# Nanobody swaps against a Chitinophagaceae NlpC/P60 domain-containing protein

Target sequence: MRIVALLFLALTTACKYYNGKIPTSPAVEDSTEMVQAKAEIPADVEKQKPIPLQANTNNTTGNTINTGNTKPEQLLAFANSLIGVKYRYGSSDPVNGFDCSGFITYVFNHFSIAVPRSSIDFTHYNTHIDIKQAKPGDLILFTGTDSTIREVGHMGIINSVHNDQVEFIHSSSGKANGVTITPLNVYYLGRFVKVIRVFNF

Starting nanobody (VHH), numbered sequentially along the chain: QVQLVESGGGLVQAGGSLRLSCAASGSTSSIKIMGWYRQAPGKQRDFLAVIDNAGFRYYADSVKGRFTISRDNAKNTAYLQMNSLKVEDTAVYYCAALVLGGGAKSYWGQGTQVTVSS

This is the structural model for those sequences.
Amino acid sequence: MRIVALLFLALTTACKYYNGKIPTSPAVEDSTEMVQAKAEIPADVEKQKPIPLQANTNNTTGNTINTGNTKPEQLLAFANSLIGVKYRYGSSDPVNGFDCSGFITYVFNHFSIAVPRSSIDFTHYNTHIDIKQAKPGDLILFTGTDSTIREVGHMGIINSVHNDQVEFIHSSSGKANGVTITPLNVYYLGRFVKVIRVFNF
Amino acid sequence: QVQLVESGGGLVQAGGSLRLSCAASGSTSSIKIMGWYRQAPGKQRDFLAVIDNAGFRYYADSVKGRFTISRDNAKNTAYLQMNSLKVEDTAVYYCAALVLGGGAKSYWGQGTQVTVSS
């Protein structure tokens, strides 16, 4: 009987949170919670108004990114040299900052490799690779911050794979607010869409 | 810790050329990237070009083929060669520098006026 009373108290509390019947004081969740959520919102903003500084999509050959003789180690060394460059929506210039696909554009264009400007346009490029077979240099694609919408809205470059732990380099509007290396943690697993292979291994 | 001084602005006829200079002083060995930007009255600041310390150049589409960025590492100076100037190129031109390591820090010059007359 007393265990039932404690369960009722917990259920009442859980029901309030669970049902969202707490009147909507919720602007707090908008603003205050956004500090943490901002760490995790890079891609949806990125999709809305890409400002194409580069028409490299005009130079892509169909649905294949052609890396030529560039080795993934060379590209990743250059990408890592940009760690700390700030995030900026719609930008691919390093002084103002990068959005997620602007970082990819800048890095790949360094090696004269044409890529799409927007993360969603990578969705059907190259060969889909099972995440368990991913290698450094593969592109990793994610949803935007609403992971229930399964369209690509964020991306990065796989930086390392050790003991099945994947890390990727990307430009994030979150806590790092720029180019950083992030483990494929529970949050990004929930947003995971696919890996595409752009290098010849 | 980095100071930037632009020079070479002025009045030029449409179709003409100008060469802008940006001299960097201070902790110049830490500069990873130098760049040029412009702002016309009532408009946002536009990206034009960047050059990194290894000589890689990246341009806005709007100026490819007309503008060339270069860098003299011995003088810690970046240049913007502007050819085939148009009235719409009228703006204040800003030099920028990016320092990386321990966080990103950008530095900006005070700007130099370029006026293109028809």
């Amino acid at each position: 009987m007393r265990i039932v009373a404690l369960l009722f108290l917990a259920l009442t509390t859980a029901c309030k949170y669970y049902n969202g019947k707490i009147p909507t004081s919720p602007a707090v969740e908008d603003s205050t919670e956004m500090v943490q959520a901002k760490a995790e919102i890079p891609a949806d903003v990125e999709k809305q108004k890409p400002i194409p500084l580069q028409a490299n999509t005009n130079n892509t050959t169909g649905n294949t990114i052609n890396t030529g003789n560039t080795k993934p180690e060379q590209l990743l060394a250059f990408a890592n040299s940009l760690i700390g460059v700030k995030y900026r929506y719609g930008s691919s210039d390093p002084v103002n900052g990068f959005d997620c696909s602007g970082f990819i554009t800048y890095v790949f264009n360094h090696f004269s490799i044409a890529v799409p400007r927007s993360s969603i346009d990578f969705t059907h490029y190259n060969t889909h690779i099972d995440i368990k077979q991913a290698k450094p240099g593969d592109l990793i694609l994610f949803t935007g911050t609403d992971s229930t919408i399964r369209e690509v809205g964020h991306m990065g470059i796989i930086n390392s794979v050790h003991n099945d732990q994947v890390e990727f380099i990307h430009s994030s509007s979150g806590k790092a607010n720029g180019v950083t290396i992030t483990p494929l943690n529970v949050y990004y697993l929930g947003r995971f869409v696919k890996v595409i292979r752009v290098f010849n291994f | 810790q980095v100071q930037l001084v632009e020079s070479g602005g002025g009045l030029v006829q449409a179709g003409g050329s100008l060469r802008l200079s940006c001299a960097a002083s201070g902790s110049t060995s830490s500069i990873k990237i130098m760049g040029w930007y412009r702002q016309a009255p009532g408009k946002q600041r536009d990206f034009l070009a960047v050059i990194d310390n290894a000589g890689f150049r990246y341009y806005a589409d709007s100026v490819k083929g007309r503008f060339t960025i270069s860098r003299d590492n011995a003088k810690n100076t970046a240049y913007l060669q502007m050819n085939s100037l148009k009235v719409e190129d009228t703006a204040v031109y800003y030099c920028a520098a990016l320092v990386l390591g321990g966080g990103a820090k950008s530095y900006w010059g005070q700007g130099t006026q370029v006026t293109v007359s028809s």

Every structure and outcome here reflects how a prediction model sees the interface, and none is a laboratory measurement.

## Step 1: F56N

Swapping the binder's F56 for asparagine is predicted to diminish binding sharply relative to the starting design, which serves as the reference. In CDR2, F56 rests against Y106, N109 and H110 on a target helix. With N56, the model cannot place the binder reliably. A small polar amide probably cannot replace the broad surface that the ring lays against this helix.

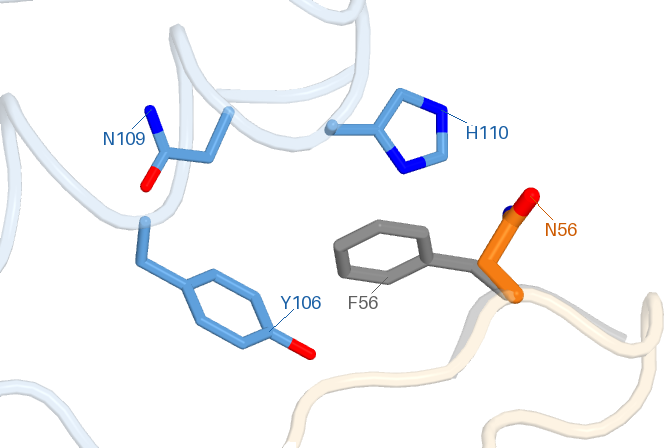
F56N overlaid on the earlier pose near target Y106, N109 and H110, with the old side chain in gray, the new one in orange and target residues in blue. Here and below, any dashes link polar atoms that lie close in one sampled model; the text counts only contacts that most of the models share.

## Step 2: Y58V

Computed binding goes down with Y58V, and the reference stays. The binder's Y58, also in CDR2, hydrogen-bonds to the target's loop residue S92 and lies against both S92 and the helical Y106. V58 keeps only Y106, and the binder shifts position. Valine seems too short to bridge the loop and the helix.

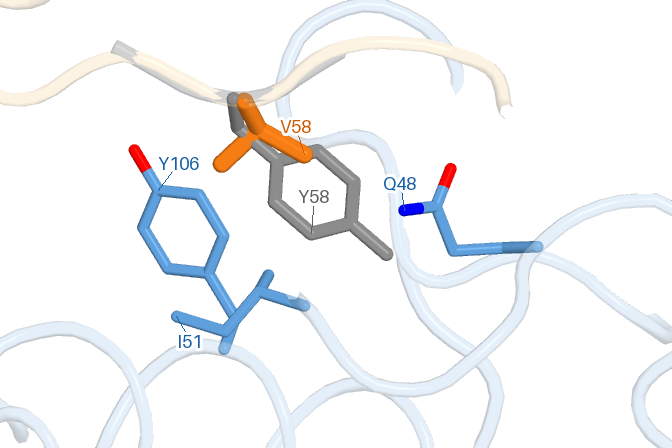
Y58V with the old binder overlaid on the new pose, showing target Q48, I51 and Y106.

## Step 3: Y59L

The predicted effect of Y59L is negative, so it is dropped. This CDR2 tyrosine has no consistent contact with the target, while L59 only grazes the target's V45, E46 and K47 in an altered pose. These contacts do not explain the loss, though the tyrosine might help support the binder's own structure.

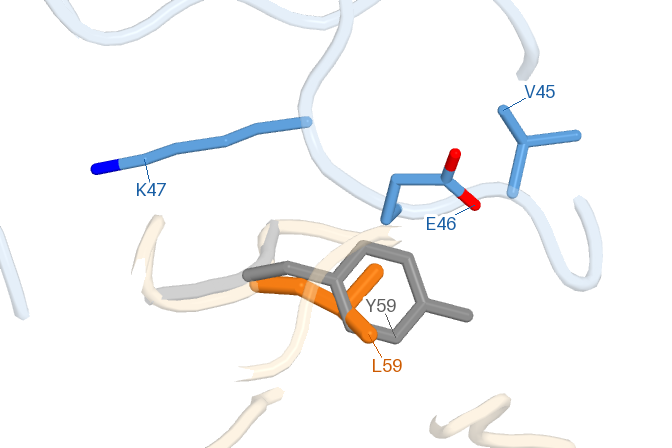
Y59L with the old binder overlaid on the new pose, beside target V45, E46 and K47.

## Step 4: I33G

In the prediction, I33G scores far below the reference and is discarded. The binder's I33, in CDR1, sits against P94 in a target loop, and the glycine variant has no dependable docked position. Removing the side chain likely leaves the nonpolar proline ring without a partner here, and it may also loosen CDR1.

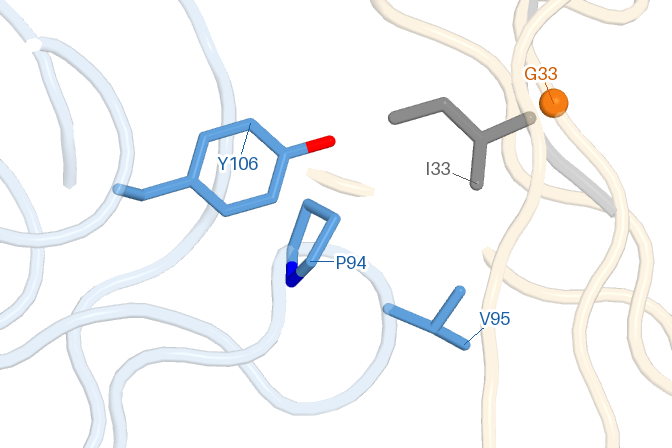
I33G superimposed on the earlier pose, with target P94, V95 and Y106.

## Step 5: F56G

Computed binding falls steeply with F56G, leaving the reference unchanged. Glycine has no side chain to offer the target's Y106, N109 and H110, and the model fails to settle on a complex. Together with the asparagine result, this suggests that the ring at binder position 56 is an anchor for the interface.

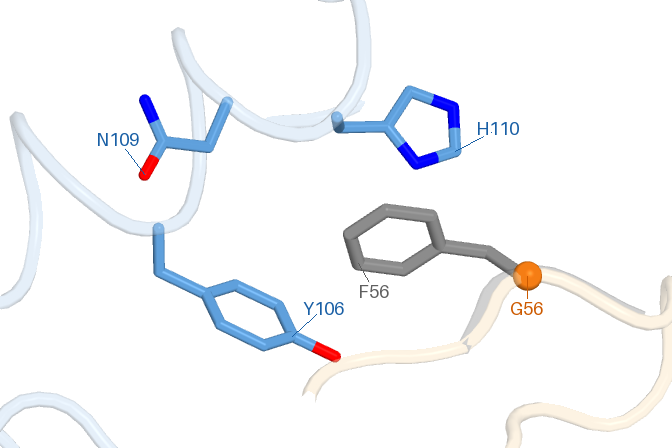
F56G superimposed on the earlier pose, facing target Y106, N109 and H110.

## Step 6: I33Y

I33Y is predicted to diminish binding severely and is set aside. Where isoleucine meets the target's P94, tyrosine yields no trustworthy arrangement of the two proteins. Since glycine also fares badly, the space beside the proline appears to need a side chain but to lack room for a large ring.

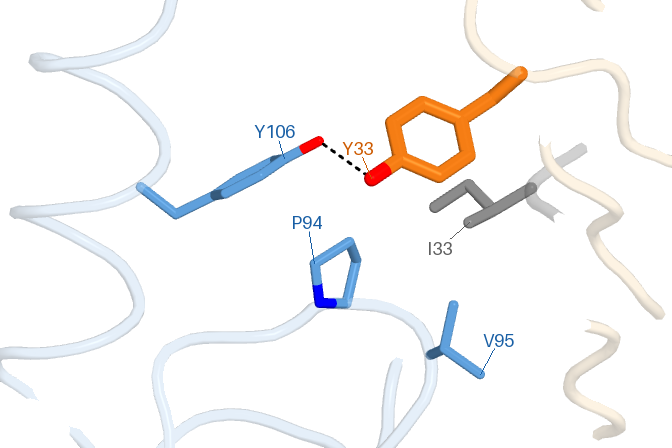
I33Y shown with target P94, V95 and Y106.

## Step 7: L100T

With L100T, computed binding goes down, and the reference keeps its leucine. In CDR3, L100 makes a hydrophobic contact with the target's loop residue V85. T100 gives that up and merely brushes the target's S81. As the binder moves, its K32 comes against S81, and its A104 meets the target's G84 and V85. These new contacts apparently do not compensate for losing a longer, nonpolar partner for the valine.

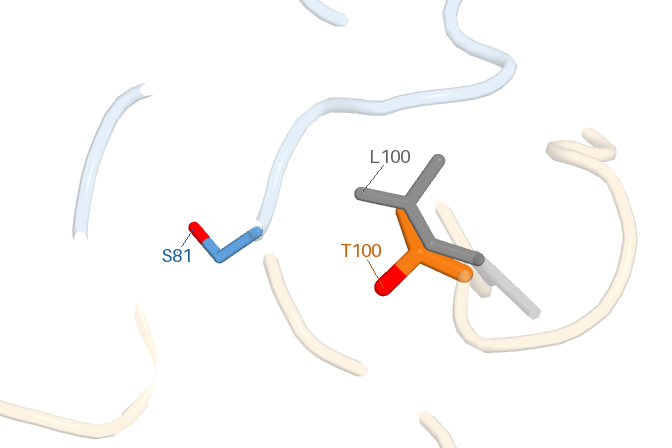
L100T with the old binder overlaid on the new pose, near target S81.

## Step 8: Y58F

Y58F is predicted to boost binding and becomes the reference. Removing the hydroxyl costs the hydrogen bond to the target's S92. The ring nevertheless stays against S92 and Y106, and now also reaches T105 and N109 on the target helix.

The ring, which valine lacked, therefore seems to matter more than the hydrogen bond. A hydroxyl must shed water to enter an interface, so its bond may bring little net benefit, and without it the ring may settle closer to the helix.

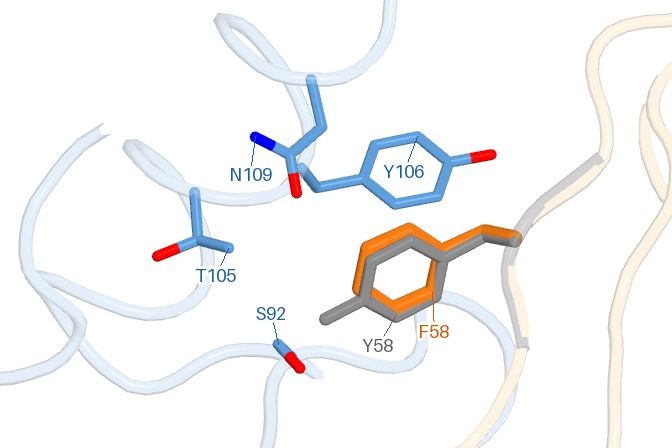
Y58F with the old binder overlaid on the new pose, among target S92, T105, Y106 and N109.

## Step 9: V50W

The predicted effect of V50W, made on the Y58F reference, is strongly negative, and valine stays. The binder's V50, in CDR2, touches the same target P94 as I33 does. With tryptophan, the model finds no convincing way to dock the binder. The bulky indole probably overfills a space that suits valine.

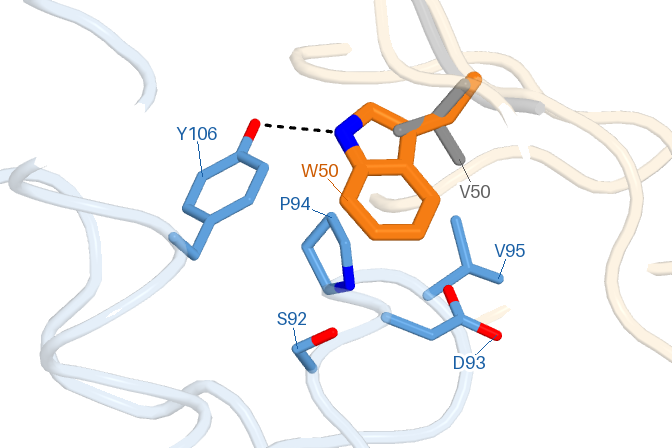
V50W shown with target S92, D93, P94, V95 and Y106.

## Step 10: S106W

Computed binding drops heavily with S106W, which is not retained. The binder's S106, in CDR3, makes only glancing contact with the target's V95, and the tryptophan variant cannot be positioned with any certainty. So light a contact explains little by itself. The large side chain may crowd the target loop or disturb the shape of CDR3.

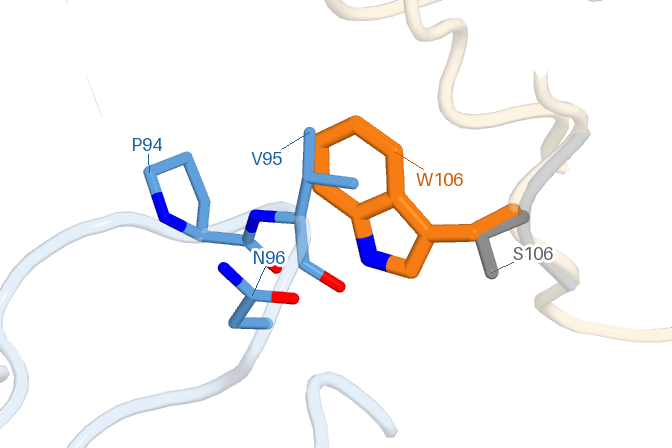
S106W superimposed on the earlier pose, next to target P94, V95 and N96.

## Step 11: F56Y

F56Y scores above the reference in the prediction and is carried forward, giving Y58F+F56Y. The tyrosine preserves the contacts with the target's Y106, N109 and H110 and extends to the target's F78. It also forms hydrogen bonds to the backbone of Y106 and H110.

This swap keeps the ring that asparagine and glycine lacked and adds a polar tip that finds partners, which plausibly accounts for the gain. The same hydroxyl is better left off at binder position 58, so its value seems to depend on its immediate surroundings.

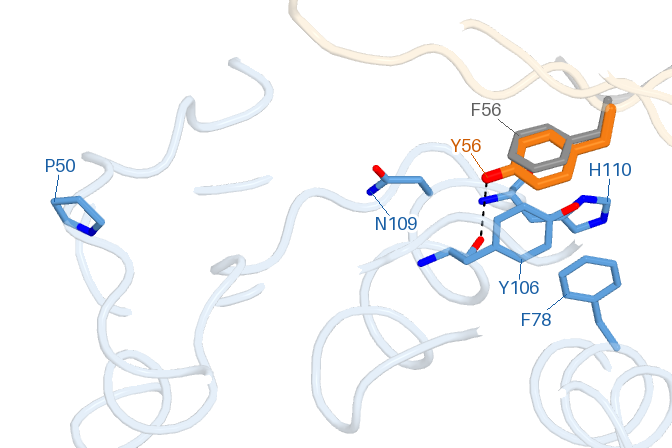
F56Y shown with target P50, F78, Y106, N109 and H110.

## Step 12: I33T

Computed binding goes up with I33T, and the reference becomes Y58F+F56Y+I33T. T33 still rests on the target's P94, and the contact changes occur elsewhere. The binder's K32 gains a hydrogen bond to the target's S81, and the binder's S106 gains one to the backbone of V95. Meanwhile, the binder's L98 loses touch with V95.

Threonine is branched at its β-carbon like isoleucine, but smaller. It may cover the proline, as glycine cannot, while avoiding the bulk of tyrosine and letting nearby residues move into hydrogen-bonding range.

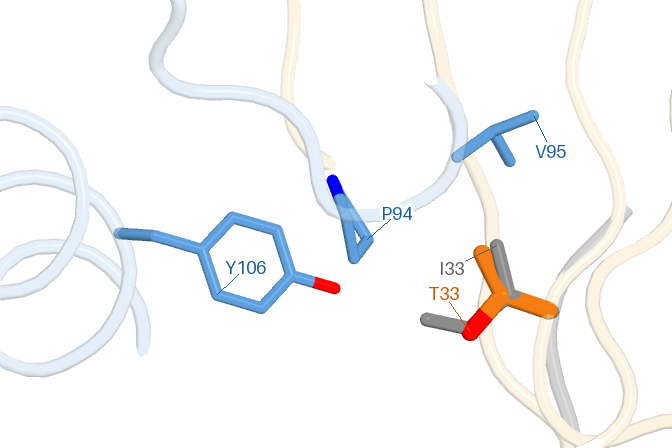
I33T shown with target P94, V95 and Y106.

## Step 13: V50F

V50F is predicted to diminish binding greatly, so the reference is unchanged. Valine's contact with the target's P94 gives way to a complex that the model cannot resolve with confidence. Phenylalanine is smaller than tryptophan yet fares badly too, which points to a tight space where extra hydrophobic bulk is unhelpful.

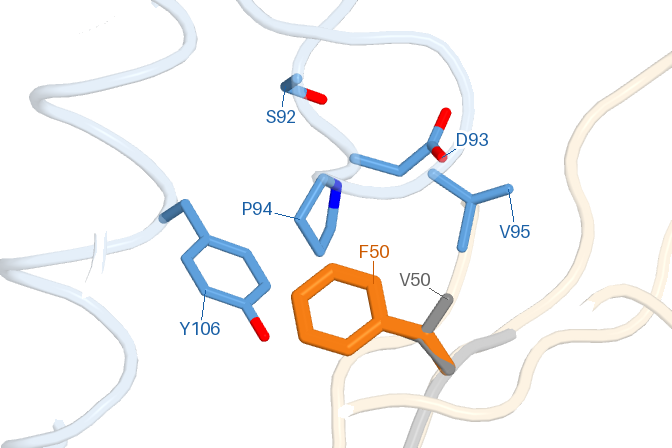
V50F superimposed on the earlier pose, with target S92, D93, P94, V95 and Y106.

## Step 14: Y56V

For Y56V, the predicted effect is strongly negative, and tyrosine is kept. Y56 lies against the target's F78, Y106, N109 and H110 and bonds to the helix backbone, whereas V56 produces no credible docking. Being nonpolar appears insufficient here. Of the residues tried at this position, only the aromatic ones sustain the modelled complex, probably through their reach and flat surface.

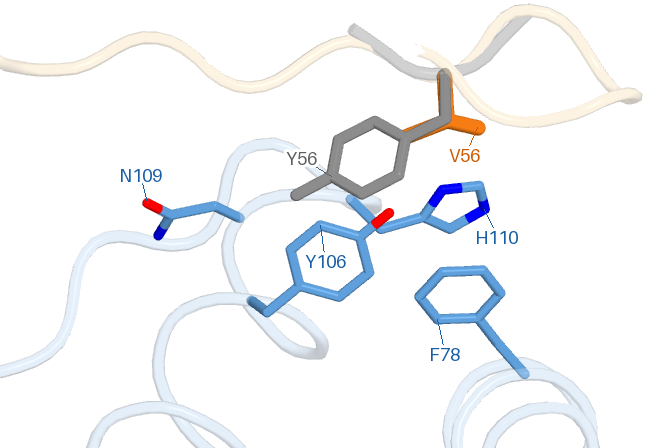
Y56V superimposed on the earlier pose, facing target F78, Y106, N109 and H110.

## Step 15: F58L

The model scores F58L far below the reference, and the swap is dropped. F58 spans the target's S92, T105, Y106 and N109, but L58 retains only Y106, as valine did. The binder's Y56 also loses its contact with F78 and its hydrogen bond to the backbone of Y106. The ring at 58 thus seems both to bridge loop and helix and to help keep Y56 seated.

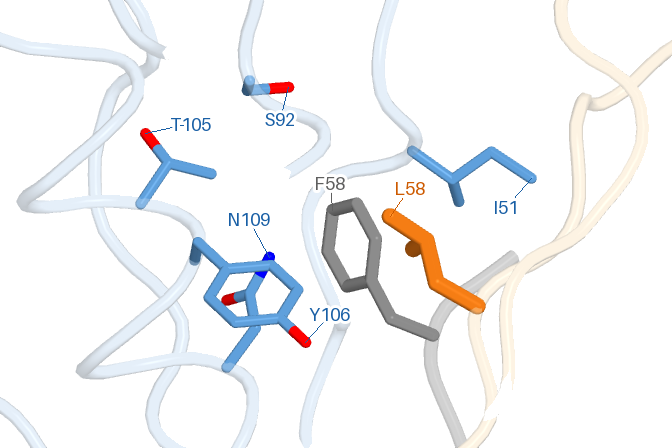
F58L shown with target I51, S92, T105, Y106 and N109.

## The resulting design: I33T+F56Y+Y58F

The best design overall carries the swaps from steps 8, 11 and 12. Its predicted binding is far better than that of the starting nanobody, and the model is confident about its interface.

Final sequence: QVQLVESGGGLVQAGGSLRLSCAASGSTSSIKTMGWYRQAPGKQRDFLAVIDNAGYRFYADSVKGRFTISRDNAKNTAYLQMNSLKVEDTAVYYCAALVLGGGAKSYWGQGTQVTVSS

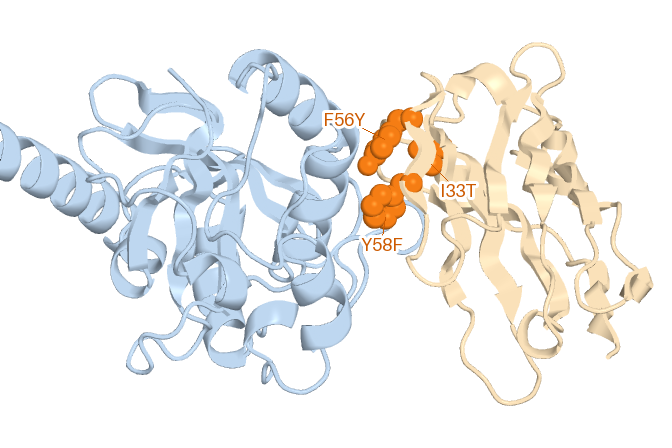
The whole final complex, with the target in pale blue, the binder in pale orange and the side chains that differ from the start as orange spheres.

## What this target wants from a binder

The predictions favor two aromatic CDR2 residues against the target helix running through T105, Y106, N109 and H110. Binder position 56 does best as tyrosine, which reaches the target's F78 and hydrogen-bonds to the helix backbone. Position 58 does best as phenylalanine, linking that helix to the target's S92.

Around the target's P94, they favor compact, β-branched side chains: threonine at binder position 33 and valine at 50. In CDR3, leucine at 100 is preferred to threonine beside the target's V85, and serine at 106 to tryptophan beside V95.

Other contacts complete the modelled interface, though no swap tests them directly. The binder's framework residue Y37 hydrogen-bonds to the target's D93 and touches V95, while F47 lies against D93 and W108 against V95. The binder's K32 bonds to the target's S81, L98 meets P94, A104 meets K86 and D61 meets Q54.

The predictions argue against losing either ring at binder positions 56 and 58, removing the side chain at 33, or putting bulky aromatics at 33, 50 or 106. They also favor keeping the binder's Y59 over leucine, even though it has no lasting contact with the target.